The target was a Roadblock/LAMTOR2 domain-containing protein from Chloroflexota.

Target sequence: MVDLKQMLSRFLAIPGVRQAILVGRDGLMIEGMTRDGKEDMDAVGAVTTTSFSTAEALGQEIGRGSAVGLLLEYENGLVSVDPLGDFALMVTLSDNASNIGRVRHLVKASRNEILEALDIA

Starting minibinder sequence: SRAQRDFYRRYLLKIINNHGADEALNRAHRVVELVKKYGMADSKAGLAVGLEVLKEIVEANPELKEKHLKEVEEIMEDLQ

This is the structural model for those sequences.
């Protein structure tokens, strides 16, 4: 069986990444991993699904198609949301935006392996 | 949709197999709290489908049904 926690640990190996969460679009966390936070991963996962749904709605309304990603930059951090197939999202929490290219590259590089672990591919 | 429900079934079974049904229910409870706290209408609709699938999984397994069906139904009512 493919180990989802091991795949999430690859995201945490990127300097500055504090959480990596795999969440279904129903808001239920499938798996999550945190470096040192007491942050409620269930809450992060669930609220970001709503954020992504709103981003999808925007793209449809302005005729720009499906959302391929969502980046939320906050005063003290960044949340990256990347779709994995039609029904799941990869969510990362980072200290700042400097690692975003590495995070998005890892999502792209890991996509098929993660989908296979979810029995989707 | 059917594809959506099939996906939810597969990963909900994975959560139950890897972490136990109690953990799946705890996560569902937490998401219901957040939907109510923040008024997350789109997430409410998705969660309702996910809970229906969870109920089907629990109903199909006599041991899970006996232990957890009432709680699943309570979560579904709490969401509404």
């Amino acid at each position: 069986m493919v180990d989802l926690k091991q795949m999430l640990s690859r995201f945490l190996a990127i300097p500055g990444v504090r959480q990596a969460i795999l969440v279904g679009r129903d808001g239920l966390m499938i798996e999550g991993m945190t470096r040192d936070g007491k942050e409620d991963m269930d809450a992060v996962g669930a609220v970001t699904t709503t954020s992504f749904s709103t981003a999808e709605a925007l793209g449809q309304e302005i005729g720009r198609g499906s959302a391929v990603g969502l980046l939320l930059e906050y005063e003290n951090g960044l949340v990256s949301v990347d779709p994995l197939g039609d029904f799941a999202l990869m969510v990362t929490l980072s200290d700042n935006a400097s690692n975003i290219g590495r995070v998005r590259h890892l999502v792209k590089a890991s996509r098929n392996e993660i989908l296979e672990a979810l029995d989707i591919a | 949709s059917r594809a959506q429900r099939d996906f939810y079934r597969r990963y909900l079974l994975k959560i139950i197999n890897n972490h136990g049904a109690d953990e799946a229910l705890n996560r569902a409870h937490r998401v219901v709290e957040l939907v109510k706290k923040y008024g997350m209408a789109d997430s409410k609709a998705g969660l309702a489908v996910g809970l229906e699938v969870l109920k089907e999984i629990v109903e199909a397994n006599p041991e899970l049904k006996e232990k957890h069906l009432k709680e699943v139904e309570e979560i579904m009512e709490d969401l509404q």

All structures and binding effects here were computed, so experiments might show something different.

The first design introduced p.Lys14Tyr in binder helix 1, where the lysine had rested against target Leu4. The predicted interface became far stronger, making this the baseline. The tyrosine kept Leu4, reached target Ile30 and Leu118, and hydrogen-bonded to Glu31. Its ring probably covered this largely hydrophobic patch better than a flexible, charged chain could.

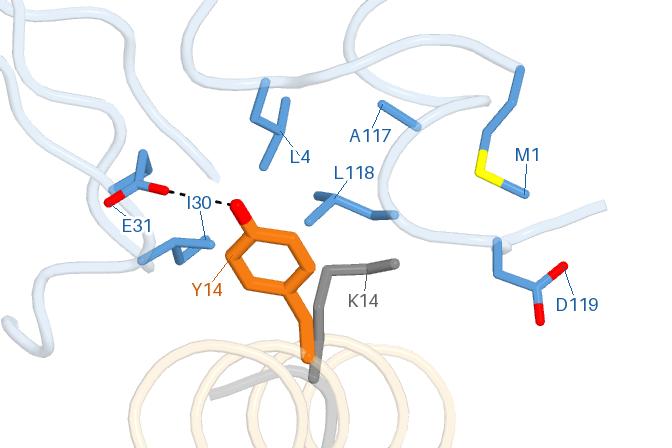
The p.Lys14Tyr site, with the old side chain gray, the new one orange, and target residues including Leu4, Ile30, Glu31 and Leu118 blue. These views use one predicted model apiece and draw its polar contacts as dashes; the discussion ignores those that don't recur across predictions.

Next, p.Tyr14Arg replaced that ring and its contacts with a long cation. Modelled engagement fell far below the baseline. Arginine touched target Leu4 and bonded to the Ala117 backbone but let go of Ile30, Glu31 and Leu118, suggesting that the broader packing had mattered.

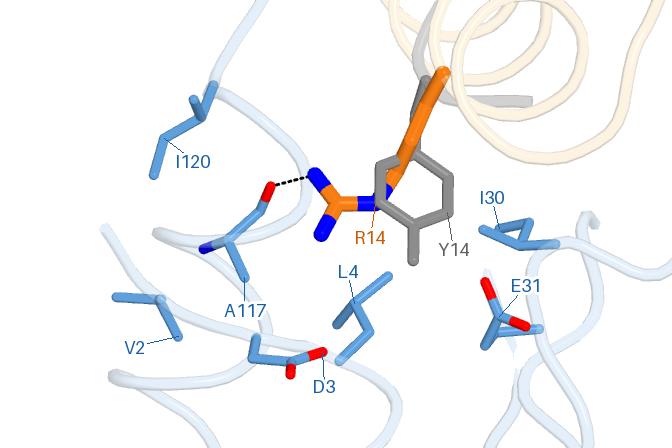
Mutation p.Tyr14Arg beside target Leu4, Ile30, Glu31 and Ala117.

Also in helix 1, p.Arg10Phe changed a residue that formed a salt bridge with target Asp119. This variant was predicted to bind more weakly than the baseline. Phenylalanine still lay against Asp119 but could not pair with its charge, the likely source of the loss.

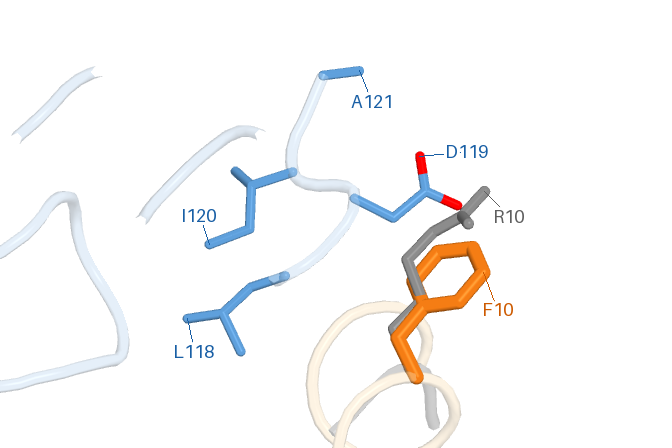
Mutation p.Arg10Phe near target Leu118, Asp119 and Ile120.

In helix 2, p.Leu34Gln altered a leucine that sat against target Ala43. The prediction classed it as affinity-reducing. Glutamine reached target Ala46 and Val47 as well as Ala43, but these nonpolar side chains probably offered an amide little in return for shedding water.

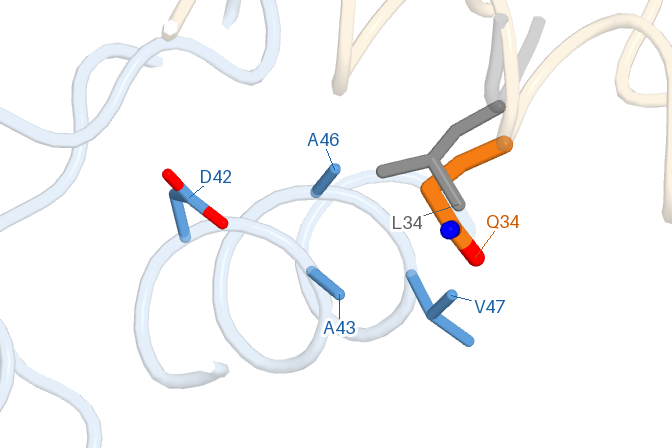
Mutation p.Leu34Gln facing target Ala43, Ala46 and Val47.

A turn earlier, p.Val31Gln replaced a valine nestled against target Gly27 and Leu28. The result was expected to be a far worse binder. Glutamine kept Gly27 and bonded to the target's Asp26 backbone, but lost Leu28. The polar bond apparently could not make up for a compact hydrophobic fit.

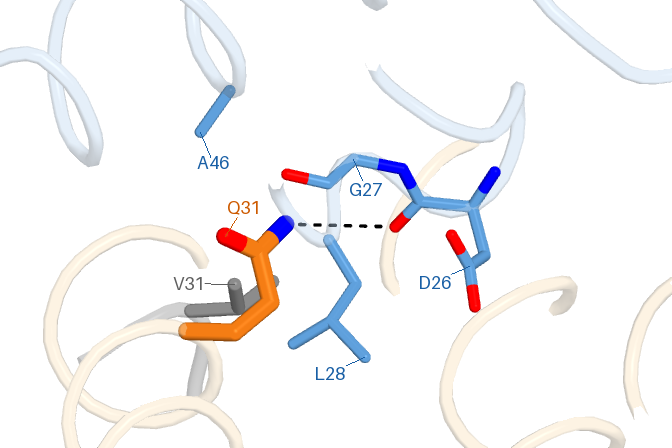
Mutation p.Val31Gln beside target Asp26, Gly27 and Leu28.

In the loop after helix 2, p.Met40Leu changed a methionine lying across target Ala46, Val47 and Thr50. The computed interface became weaker. Leucine touched the same residues, so its contacts did not explain the loss, although the hydrogen bonds of nearby binder Ser43 rearranged.

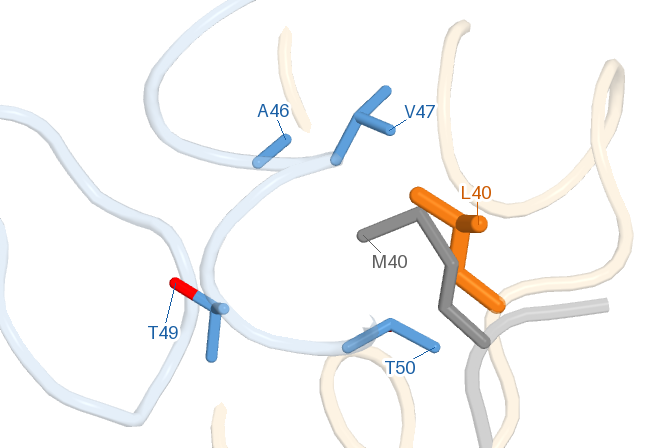
Mutation p.Met40Leu against target Ala46, Val47 and Thr50.

With p.Tyr14Trp, a larger ring replaced the tyrosine that contacted target Leu4, Ile30, Glu31 and Leu118. Predicted engagement dropped sharply. Tryptophan kept much of the packing but lost Leu118 and the hydrogen bond to Glu31. Aromatic character alone seemed insufficient, with tyrosine's size or hydroxyl suiting the site better.

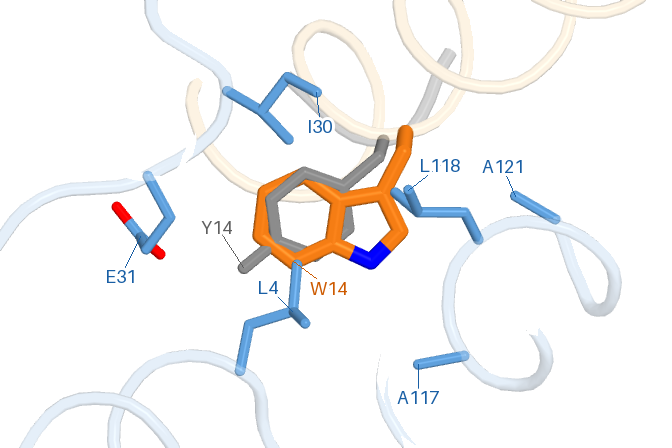
Mutation p.Tyr14Trp among target Leu4, Ile30, Glu31 and Leu118.

The next design paired p.Phe7Tyr in helix 1 with p.Arg30Lys in helix 2. The phenylalanine had touched target Phe87, Ala88 and Leu118, while the arginine had salt-bridged to target Asp40 and leaned on Asp42. Set against the baseline, this was a much weaker binder in the model. Lysine preserved the arginine's contacts, whereas tyrosine retained only Phe87. A hydroxyl in a hydrophobic site was thus the likelier problem, but neither mutation was tested alone.

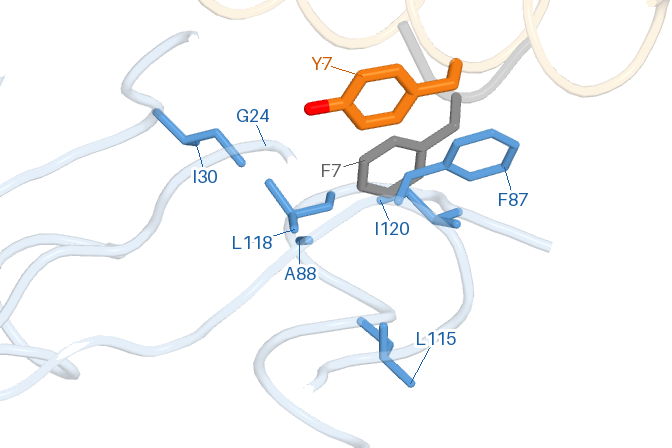
Mutation p.Phe7Tyr near target Phe87, Ala88 and Leu118.

Another pair combined p.Ala24Leu in helix 2 with p.Gly46Asn in helix 3. The alanine had made no lasting contact, and the glycine had only grazed target Asp26. The pair was predicted to enhance affinity and became the baseline. Binder Asn46 lay against target Arg25 and Asp26 and bonded to the Arg25 backbone, while binder Leu24 just brushed target Leu28. The asparagine offered the more visible explanation, though the two contributions could not be separated.

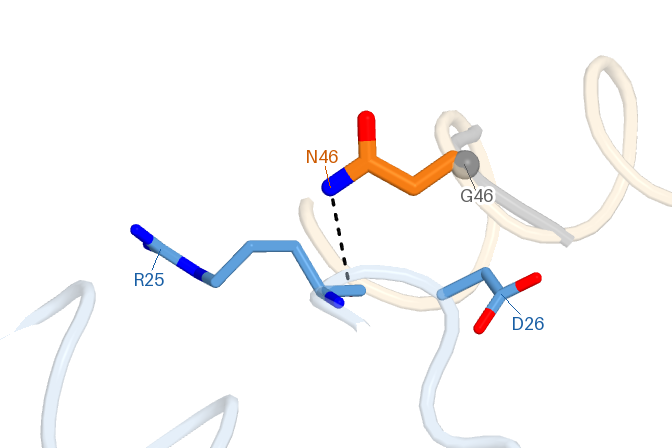
Mutation p.Gly46Asn beside target Arg25 and Asp26.

In helix 2, p.Arg27Gln and p.Arg30Leu came together. Binder Arg27 had hydrogen-bonded to the backbone of target Met29 and Ile30, and binder Arg30 had paired with target Asp40. This design was expected to bind less well. Glutamine kept the Met29 bond but not the one to Ile30, and leucine met target Asp42 and Ala43 with no salt bridge. Either polar loss could have contributed.

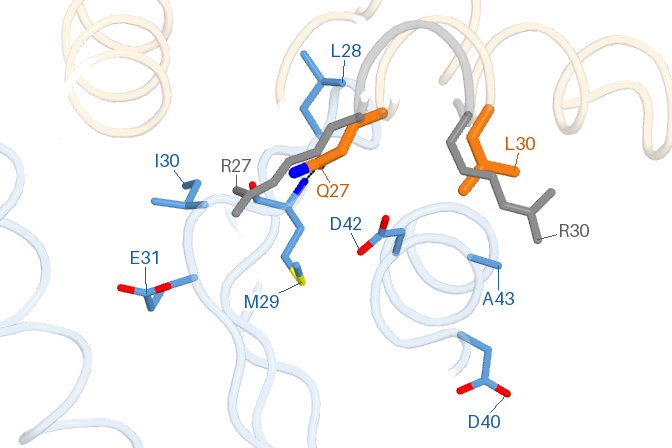
Mutations p.Arg27Gln and p.Arg30Leu near target Met29, Ile30, Asp40 and Asp42.

In helix 3, p.Ser43Val replaced a serine hydrogen-bonded to target Thr49. The modelled interface became stronger, and the mutation joined the baseline. Valine packed against target Thr49 and Thr50, and neighbouring binder Asp42 gained a hydrogen bond to Thr50. Threonines carry methyl groups as well as hydroxyls, which may explain why a small hydrophobic partner suited them.

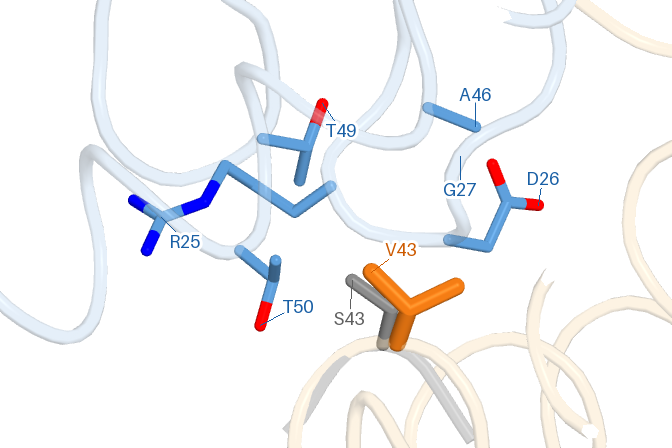
Mutation p.Ser43Val facing target Thr49 and Thr50.

One turn along, p.Leu47Tyr enlarged a residue touching target Asp26 and Leu28. Computed engagement was greatly reduced. Tyrosine kept those partners, but binder Tyr11 lost its packing against target Asp26, and binder Val31 lost target Gly27 and Ala46. The bulkier ring may have disturbed the fit around this target loop.

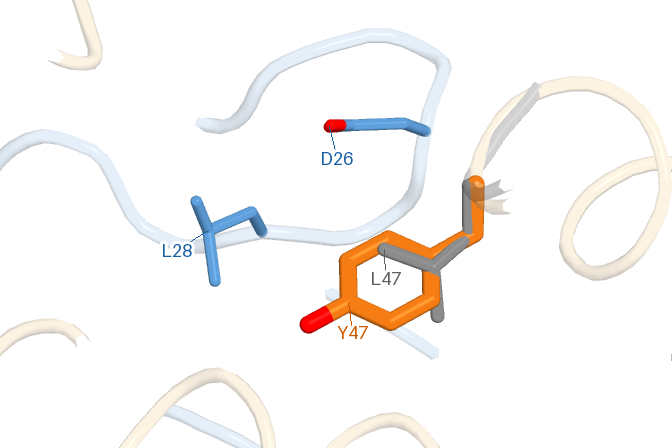
Mutation p.Leu47Tyr beside target Asp26 and Leu28.

The mutation p.Arg27Lys put a different cation where arginine had bonded to the backbone of target Met29 and Ile30. Predicted binding was about equivalent, and the baseline stayed. Lysine gave up those bonds but formed a salt bridge with target Asp42, plausibly an even trade.

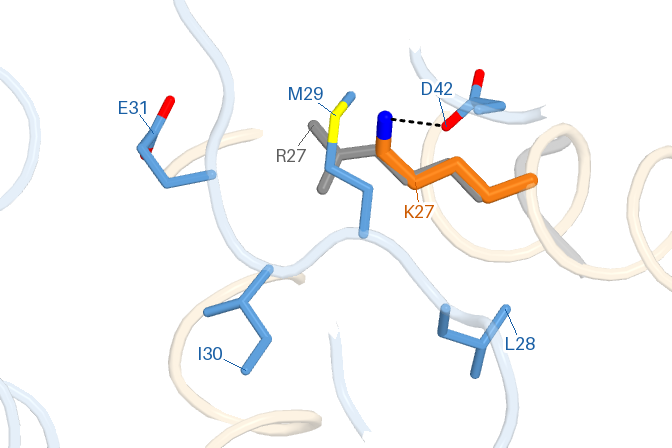
Mutation p.Arg27Lys near target Met29, Ile30 and Asp42.

In helix 3, p.Asp42Glu lengthened the binder's own Asp42, which hydrogen-bonded to target Thr50 and Ser53. It was computed to be roughly affinity-neutral and was not kept. Glutamate held Ser53, lost Thr50 and approached the like charge of target Glu56. Small gains along binder helix 1 may have compensated.

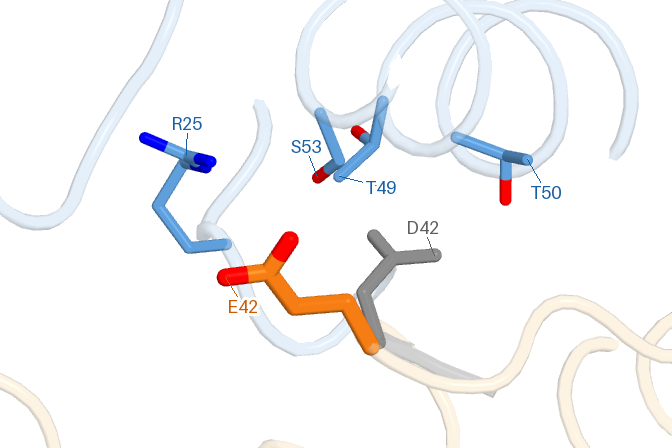
Mutation p.Asp42Glu facing target Thr50 and Ser53.

Then p.Arg27Glu was combined with p.Val43Ala, changing the arginine at the target's Met29 and Ile30 backbone and the valine on target Thr49 and Thr50. The prediction was for a far worse binder. Glutamate kept the Met29 bond but sat close to negatively charged target Asp42, while alanine scarcely reached the threonines. Repulsion and lost packing were both plausible causes.

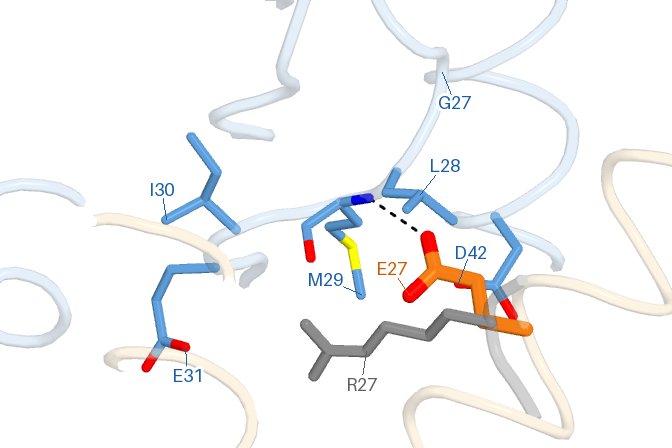
Mutation p.Arg27Glu near target Met29, Ile30 and Asp42.

With p.Arg27Pro, proline replaced the same backbone-binding arginine in helix 2. The predicted interface became far weaker. Proline touched only target Asp42, offering neither hydrogen bonds to the target backbone nor a compensating charge, and it may also have strained the helix.

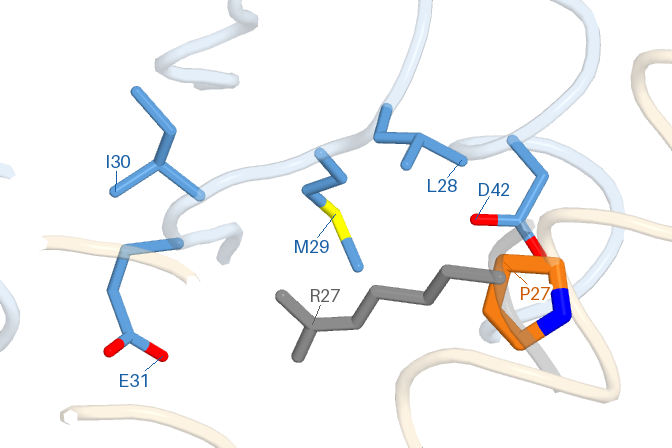
Mutation p.Arg27Pro beside target Met29, Ile30 and Asp42.

Near the start of helix 1, p.Ala3Ile enlarged an alanine resting on target Phe87. Modelled engagement was comparable to the baseline, which was retained. Isoleucine still touched only Phe87, so its extra bulk apparently found nothing more to cover.

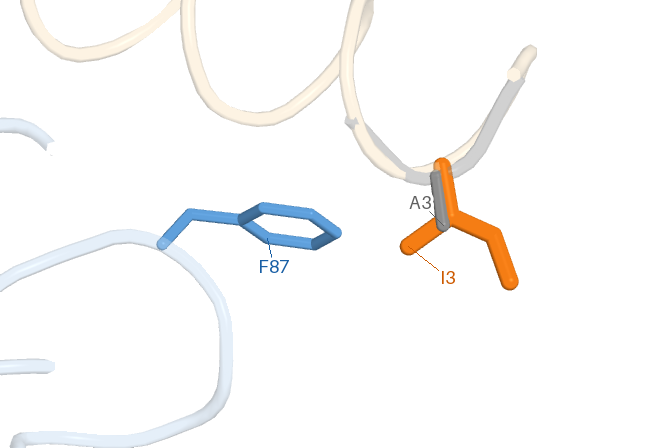
Mutation p.Ala3Ile against target Phe87.

The best design overall carried p.Lys14Tyr, p.Ala24Leu, p.Ser43Val and p.Gly46Asn. It was predicted to bind far better than the starting sequence, with a confidently modelled interface.

Final sequence: SRAQRDFYRRYLLYIINNHGADELLNRAHRVVELVKKYGMADVKANLAVGLEVLKEIVEANPELKEKHLKEVEEIMEDLQ

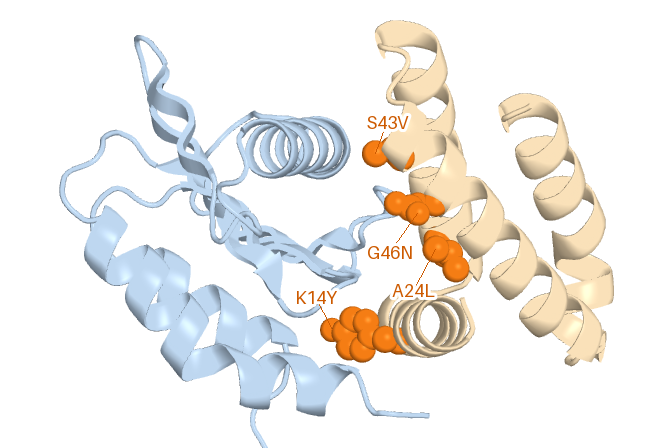
The final complex, with the target pale blue, the binder pale orange, and side chains that differ from the start as orange spheres.

The predictions favored closely sized side chains on this target's hydrophobic patches. In binder helix 1, that meant Tyr14 on target Leu4, Ile30 and Leu118, and probably Phe7 on target Phe87, Ala88, Leu115 and Leu118. Tyr14's hydrogen bond to target Glu31 was absent from the final model, so its packing looked the more durable feature. Binder Val31 and Leu47 fitted the target loop from Asp26 to Leu28, while binder Leu34, Met40 and Val43 covered the target helix from Ala43 to Thr50.

Around this packing, the predictions favored positive charge toward the target's acids: binder Arg10 at target Asp119 and, less certainly, binder Arg30 at target Asp40. Binder position 27 accepted either arginine bonding to the target backbone or lysine pairing with target Asp42. Binder Asn46 and Leu24 were supported only as a pair, and positions 3 and 42 tolerated the substitutions tried. The binder changes to avoid, by these predictions, were glutamine at 31 or 34, a cation or tryptophan at 14, phenylalanine at 10, leucine at 40, tyrosine at 47, and proline or possibly an acid at 27.